The binder covers a stretch of β-strands and connecting loops on a HicB family protein from Alphaproteobacteria, a surface that mixes acidic and hydrophobic side chains. The binder is a nanobody, numbered sequentially along its chain, and swaps always refer to its residues. All structures and binding changes here are computational predictions, not observations.

Target sequence: MIFEFGNEAMDLREYKGHSAVIEFDDEDEIFVGHVAGVTDLVGFHAKTVTGLETAFHEAVDDYLRILAKAAG

Starting nanobody: QVQLQESGGGLVQAGGSLRLSCAASGNSISRYAMGWYRQAPGKEREFVAGIFIGDTNYADSVKGRFTISRDNAKNTVYLQMNSLKPEDTAVYYCAAVPYGSSKHYWGQGTQVTVSS

Backbone model:
């Protein structure tokens, strides 16, 4: 999925089977994302495109850890 | 930190509509992923709807019937519930989750009862 904030090159690849939806917060001038297709509020943010990928991976990893604890 | 107060619940006949409000204080809702969860008697709390900057996400059971929205100027999130069914009967909780966190801040809940 290609996310555009005046830059057509930004794209976050799937991570561990999950996709991201990216938005720009005009008020705080920061990228905001959330993990798509999950039945919970899983969000992240970053000031840079590089930081977005790191934040996305961390959010998915944290979500998966929470799911694993609930199952066990 | 952020405090949430739900309102707008009540008793409604099947097919009817209600609008829930979640007034936030202590911080701006723009700093949180905001959403609604519900808990029916004898069941676990379940996700209903979430709103981020402009994008939204819904549980399959409410898609097409419920609409989440927000008003940053009033620091308030809404849940418009249309075509209500008895299965929608639950206590509805507003939730706020800071971006980059898994910590949920909850309101006290508002009861929605849908009679047939």
């Amino acid at each position: 999925m290609i996310f555009e904030f005046g830059n057509e090159a930004m794209d976050l690849r799937e991570y561990k089977g999950h996709s991201a939806v990216i938005e720009f917060d005009d008020e705080d001038e920061i990228f905001v994302g959330h993990v798509a297709g999950v039945t919970d509020l899983v969000g992240f943010h970053a000031k840079t495109v590089t930081g977005l990928e790191t934040a996305f991976h961390e959010a998915v990893d944290d979500y998966l850890r929470i799911l694993a604890k609930a199952a066990g | 930190q952020v405090q949430l107060q739900e309102s707008g619940g009540g008793l409604v006949q099947a097919g009817g509509s209600l609008r829930l409000s979640c007034a936030a204080s202590g911080n701006s809702i723009s700093r949180y992923a905001m959403g609604w969860y519900r808990q029916a008697p004898g069941k676990e709390r379940e996700f209903v709807a979430g709103i981020f900057i402009g994008d939204t996400n819904y549980a399959d059971s409410v898609k097409g019937r419920f609409t989440i929205s927000r008003d940053n100027a009033k620091n308030t999130v809404y849940l418009q519930m249309n075509s209500l069914k008895p299965e929608d009967t639950a206590v509805y909780y507003c939730a706020a989750v800071p971006y980059g966190s898994s910590k949920h801040y909850w309101g006290q809940g508002t009861q929605v009862t849908v009679s047939s």

Each design is built on and compared with the template, the best sequence so far, which stays in place unless a replacement is stated.

## Design 1: Phe52 to Leu

Phe52, in CDR2, rests against target His34 and Leu41. With Leu in its place, predicted binding is greatly reduced. No reliable pose emerges, so the cause is uncertain, but Leu may be too small to stand in for the flat ring.

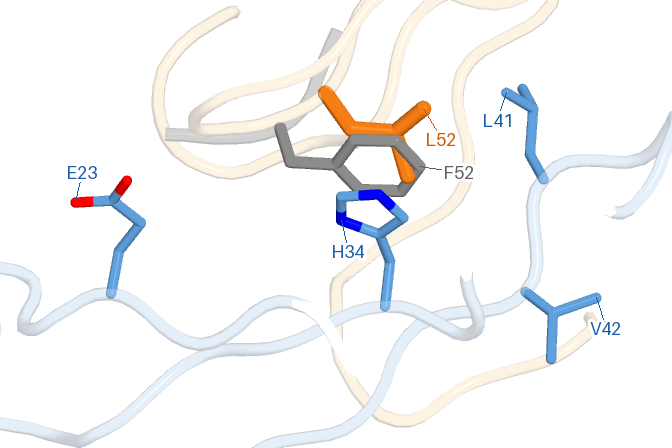
Phe52 to Leu near target His34 and Leu41, with the old side chain gray, the new one orange and target residues blue. In every panel, a dashed line is a polar contact in that particular model; some don't hold up in repeat predictions, and the text doesn't count them.

## Design 2: His104 to Ser

His104, in CDR3, hydrogen-bonds to target Asp40. Ser renders the nanobody a far weaker predicted binder. The model finds no convincing complex; Ser is plausibly too short to reach the carboxylate.

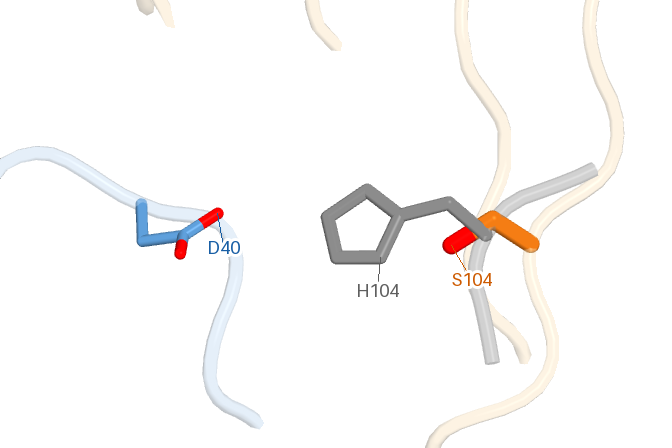
His104 to Ser beside target Asp40.

## Design 3: Ile53 to Tyr

Ile53, in CDR2, lies against target Glu23, Asp25 and Val32, and its backbone bonds to Glu23. The binding outlook for Tyr is likely negative. It adds a hydrogen bond to Asp25, but the backbone bonds from binder positions 53 and 55 to Glu23 disappear. The ring probably displaces the loop.

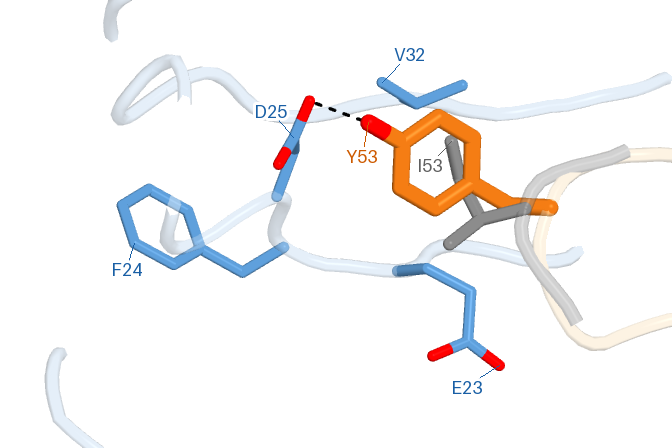
Ile53 to Tyr among target Glu23, Phe24, Asp25 and Val32.

## Design 4: Ala33 to Asn, Asn57 to Lys

Ala33, in CDR1, touches target Leu41, while Asn57, in CDR2, bonds to the backbone of target Val38. With both swaps applied, binding is expected to fall sharply. No dependable pose results. Polar Asn may suit Leu41 poorly, though neither swap is isolated.

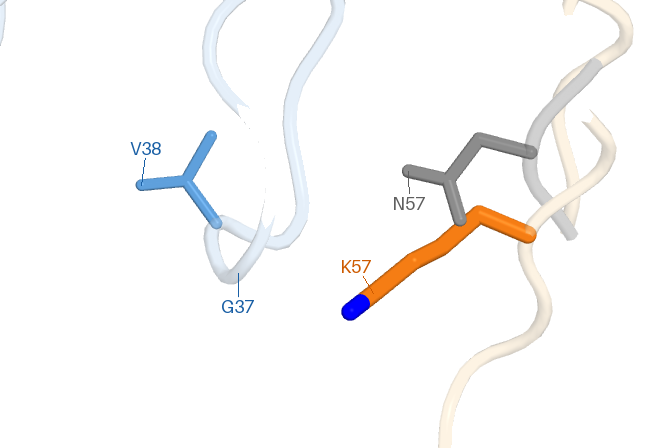
Asn57 to Lys near target Gly37 and Val38.

## Design 5: Gly35 to Leu

Gly35, in CDR1, only grazes target Leu41. The Leu variant is predicted to be a badly impaired binder. Its placement is uncertain, but a bulky side chain here could take the room that Leu41 needs.

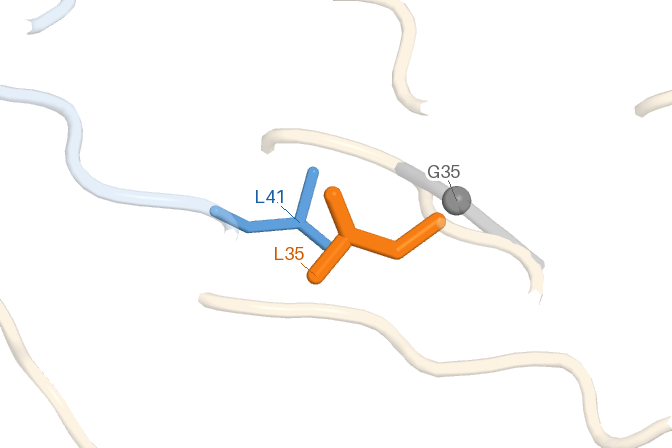
Gly35 to Leu near target Leu41, with the variant laid onto the earlier design's pose.

## Design 6: Ser30 to Gly, Ser102 to Gln

Ser30, in CDR1, brushes target Asp25 and Glu27; Ser102, in CDR3, hydrogen-bonds to target Asp62. Should both swaps be made, predicted recognition deteriorates. Gly30 makes no lasting contact, and Gln102 leans on target Asp62 and Ile66 without the hydrogen bond. Binder Asp55 also loses its backbone bond to target Glu23. Either swap could be responsible.

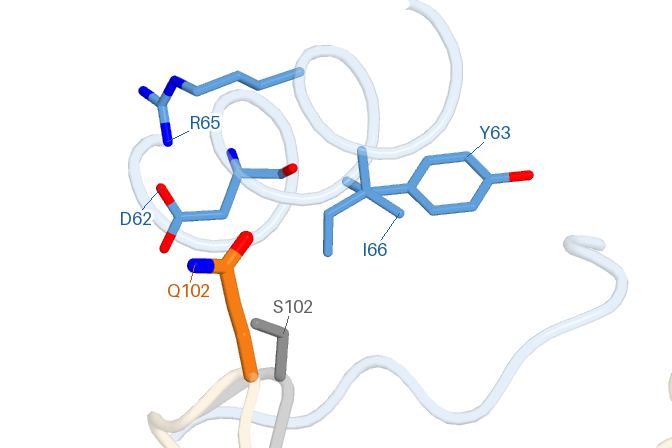
Ser102 to Gln near target Asp62, Tyr63, Arg65 and Ile66.

## Design 7: Gly54 to His

Gly54, in CDR2, bonds through its backbone to target Glu23. The computed verdict on His is a gain, and this design becomes the template. His54 keeps the same bond and adds no steady contact, so the contacts leave the gain unexplained.

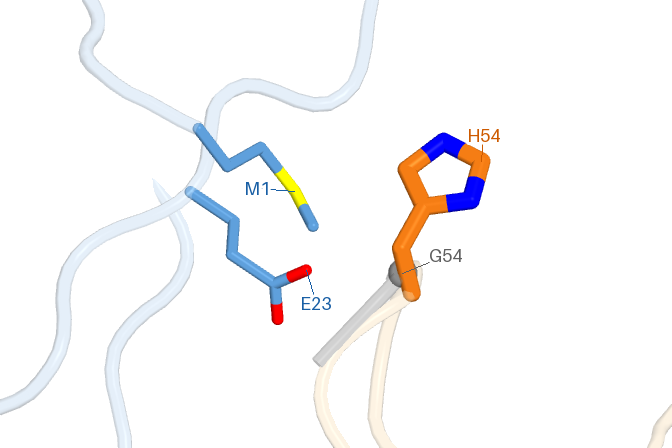
Gly54 to His near target Met1 and Glu23.

## Design 8: Gly100 to Leu

Gly100, in CDR3, forms a backbone-to-backbone hydrogen bond with target Gly43. Leu makes predicted binding much weaker. That bond is gone, and Leu100 meets target His45 instead. Binder Tyr99 leaves target Gly43 and Phe44, and binder Ala33 leaves target Leu41, although binder Arg31 gains a salt bridge to target Glu27. A side chain here probably keeps the backbones apart.

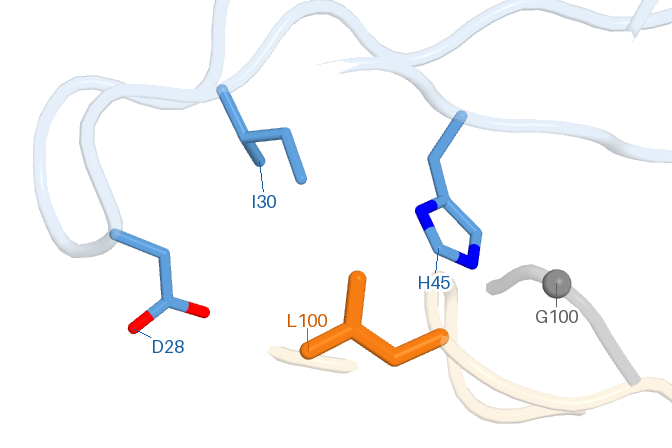
Gly100 to Leu near target Asp28, Ile30 and His45, with the old binder laid onto the new pose.

## Design 9: His104 to Asn

This swap revisits the CDR3 partner of target Asp40. The binding outlook is likely to be strongly negative. Asn104 holds no stable contact, and binder Ala33 and Phe52 both lose target Leu41. Like Ser, Asn can hydrogen-bond, so the reach or shape of His seems to matter.

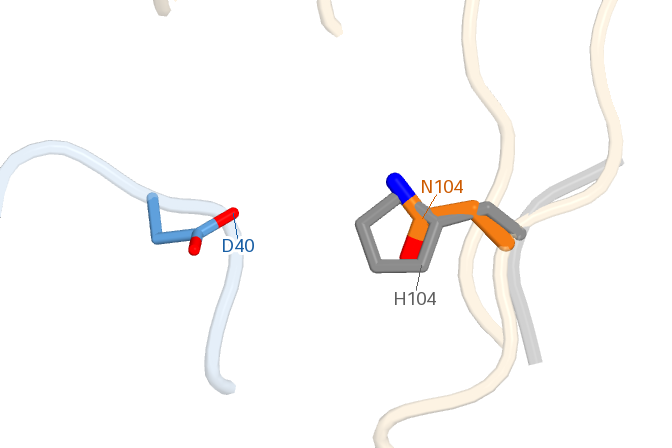
His104 to Asn beside target Asp40.

## Design 10: Asp55 to Gly, Gly100 to Asp

Asp55, in CDR2, touches target Val21, hydrogen-bonds to His34 and bonds through its backbone to Glu23. Gly100 pairs with target Gly43. With both swaps applied, binding is presumably much reduced. Gly55 keeps only the Glu23 bond, while Asp100 trades Gly43 for target His45. This echoes Leu100, though the losses at position 55 may contribute.

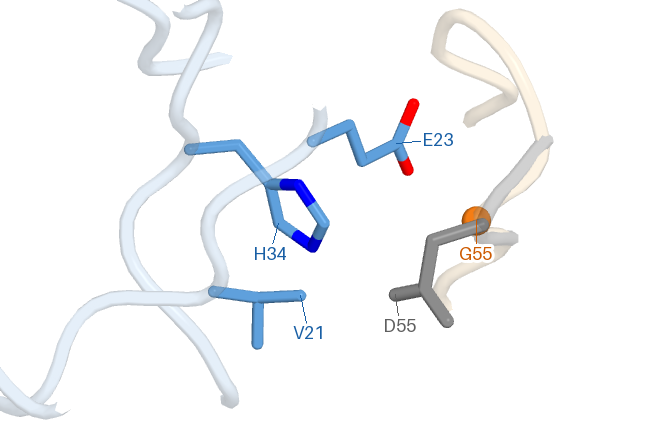
Asp55 to Gly near target Val21, Glu23 and His34.

## Design 11: Ile51 to Leu

Ile51, in CDR2, hardly reaches target Leu41. The Leu variant is modelled as a roughly equivalent binder. Leu51 has no persistent target contact, while binder Tyr99 gains a backbone bond to target His45. A conservative swap at this marginal position apparently matters little.

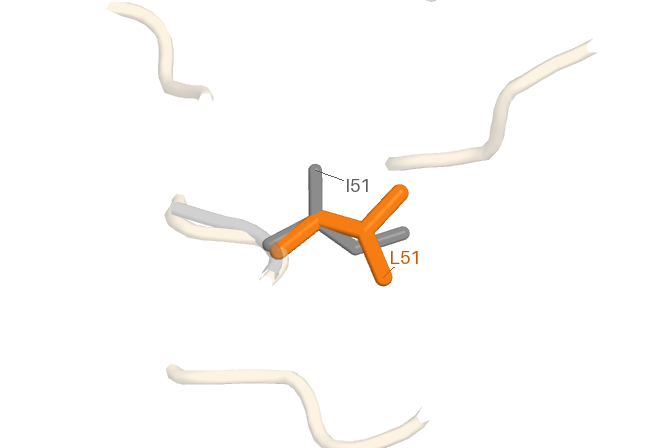
Ile51 to Leu, with no target residue close enough to be drawn.

## Design 12: Ile53 to Met

Ile53 sits against target Glu23, Asp25 and Val32. Should it become Met, recognition is expected to continue about unaltered. Met53 keeps these contacts and the backbone bond to Glu23, and also reaches target Phe24. A flexible hydrophobic chain seems to fit where the Tyr ring does not.

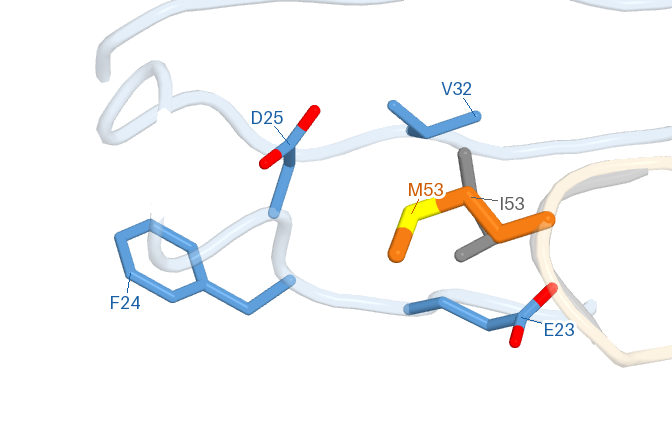
Ile53 to Met among target Glu23, Phe24, Asp25 and Val32.

## Design 13: Ile53 to Tyr, Ser102 to Ala

Ile53 contacts target Glu23, Asp25 and Val32, and Ser102 bonds to target Asp62. The predicted verdict on the pair is a loss. Tyr53 again lacks the backbone bond to Glu23 and now misses Val32, while Ala102 merely skims target Ile66. Tyr53 alone lowered predicted binding earlier, so Ala102 need not be the cause.

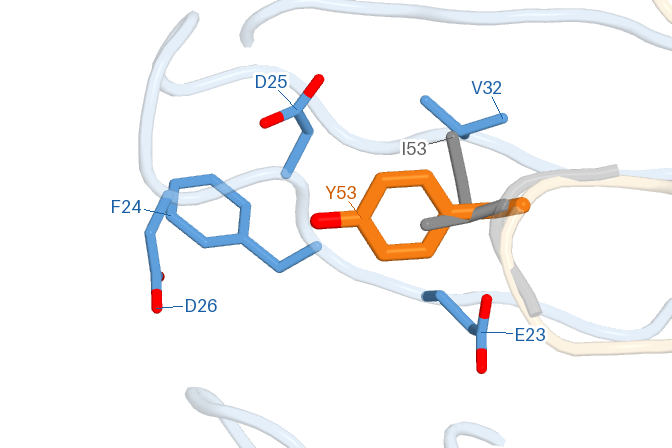
Ile53 to Tyr near target Glu23, Asp25 and Val32.

## Design 14: Tyr99 to Phe

Tyr99, in CDR3, spreads across target Val32, Gly43, Phe44 and His45. Phe renders the nanobody a weaker predicted binder. It keeps Val32 and His45 and bonds to the latter through its backbone, but loses Gly43 and Phe44. The hydroxyl may help seat the ring, although it shows no hydrogen bond of its own.

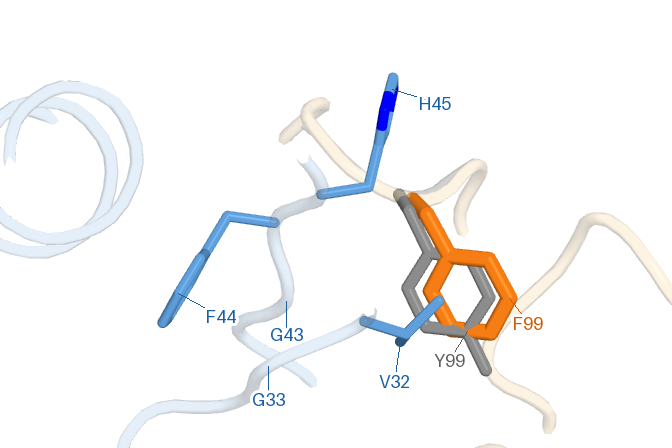
Tyr99 to Phe beside target Val32, Gly43, Phe44 and His45.

## Design 15: Ile53 to Gly, Asn57 to Lys

Ile53 covers target Glu23, Asp25 and Val32, and Asn57 bonds to the backbone of target Val38. The binding outlook for this pair is likely negative. Gly53 scarcely contacts Glu23, and binder Asp55 loses its hydrogen bond to target His34. Lys57 touches His34 and bonds to the target backbone at Val35, Val38 and Asp40. Lost packing at 53 may outweigh those bonds, or Lys may itself disturb the loop.

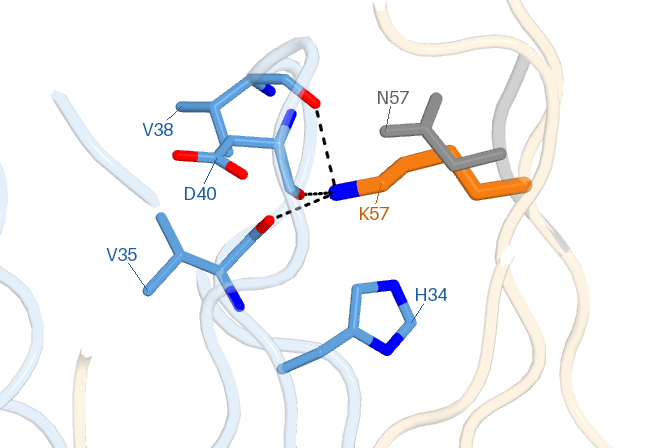
Asn57 to Lys among target His34, Val35, Val38 and Asp40.

## Design 16: Ser30 to Arg, Ala33 to Met

Ser30 sits at the fringe of target Asp25 and Glu27, and Ala33 touches target Leu41. With both swaps applied, predicted binding is enhanced, and this design becomes the template. Arg30 forms a salt bridge with Glu27, and Met33 extends across target Leu41, Val42 and Gly43, although binder Ile53 loses Asp25. Complementary charge and wider hydrophobic packing are both plausible causes, and their shares cannot be separated.

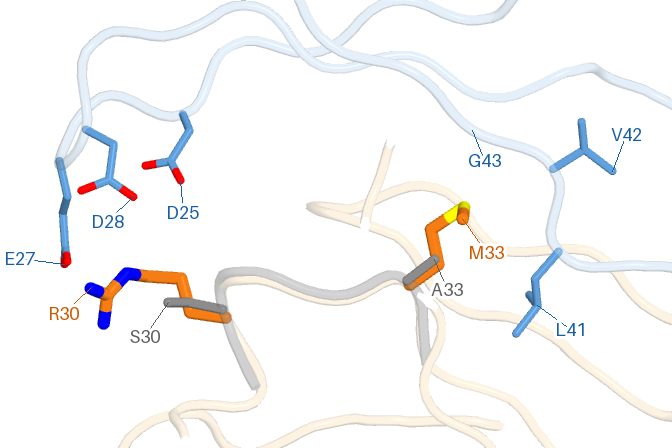
Ala33 to Met and Ser30 to Arg near target Asp25, Glu27, Leu41, Val42 and Gly43.

## Design 17: Asp55 to Ser, Asn57 to Met

Asp55 contacts target Val21, Glu23 and His34, while Asn57 bonds to the backbone of target Val38. This variant is predicted to be an improved binder and becomes the template. Ser55 gives up Val21 and His34 but keeps the backbone bond to Glu23 and adds another through its hydroxyl. Met57 lightly touches target His34 through Val38, plus Asp40, and binder Ile53 regains target Asp25. Removing a negative charge beside Glu23 may help, but neither swap is tested alone.

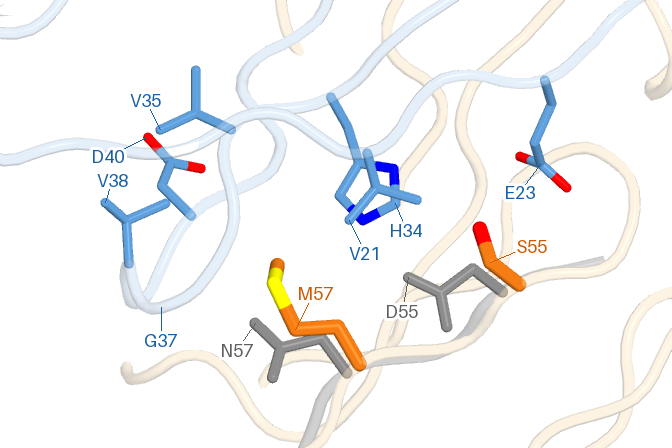
Asp55 to Ser and Asn57 to Met near target Glu23, His34, Val38 and Asp40.

This last template is the best design overall, with a confidently modelled interface and far better predicted binding than the start. It carries Arg30, Met33, His54, Ser55 and Met57.

Final sequence: QVQLQESGGGLVQAGGSLRLSCAASGNSIRRYMMGWYRQAPGKEREFVAGIFIHSTMYADSVKGRFTISRDNAKNTVYLQMNSLKPEDTAVYYCAAVPYGSSKHYWGQGTQVTVSS

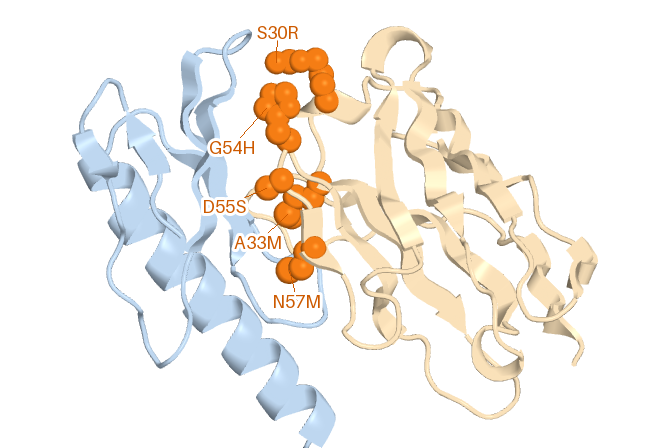
The final complex, with the target pale blue, the binder pale orange and side chains that differ from the start as orange spheres.

The predictions favor a hydrophobic surround for target Leu41, supplied by binder Met33, Phe52, Val97 and framework Phe47, with Gly35 leaving room. Target Asp40 takes hydrogen bonds from binder His104 and framework Tyr37. Along target Gly43 to His45, the favored binder residues are Tyr99 for packing and Gly100 for backbone pairing.

Target Glu23 is held by the backbone of binder residues 53 to 55, with Ile or Met preferred at 53 and His at 54. Ser55 and Met57 are favored as a pair, as are Arg30 and Met33. The acidic patch appears to suit positive charge: in the final model, binder Arg30 pairs with target Asp25 and Glu27, and binder Arg31 with target Asp28.

The predictions argue against shrinking binder Phe52 or His104, adding bulk at 35 or 100, placing Tyr at 53, or removing the hydroxyl of Tyr99. New contacts tend not to pay when the existing backbone bonds are lost.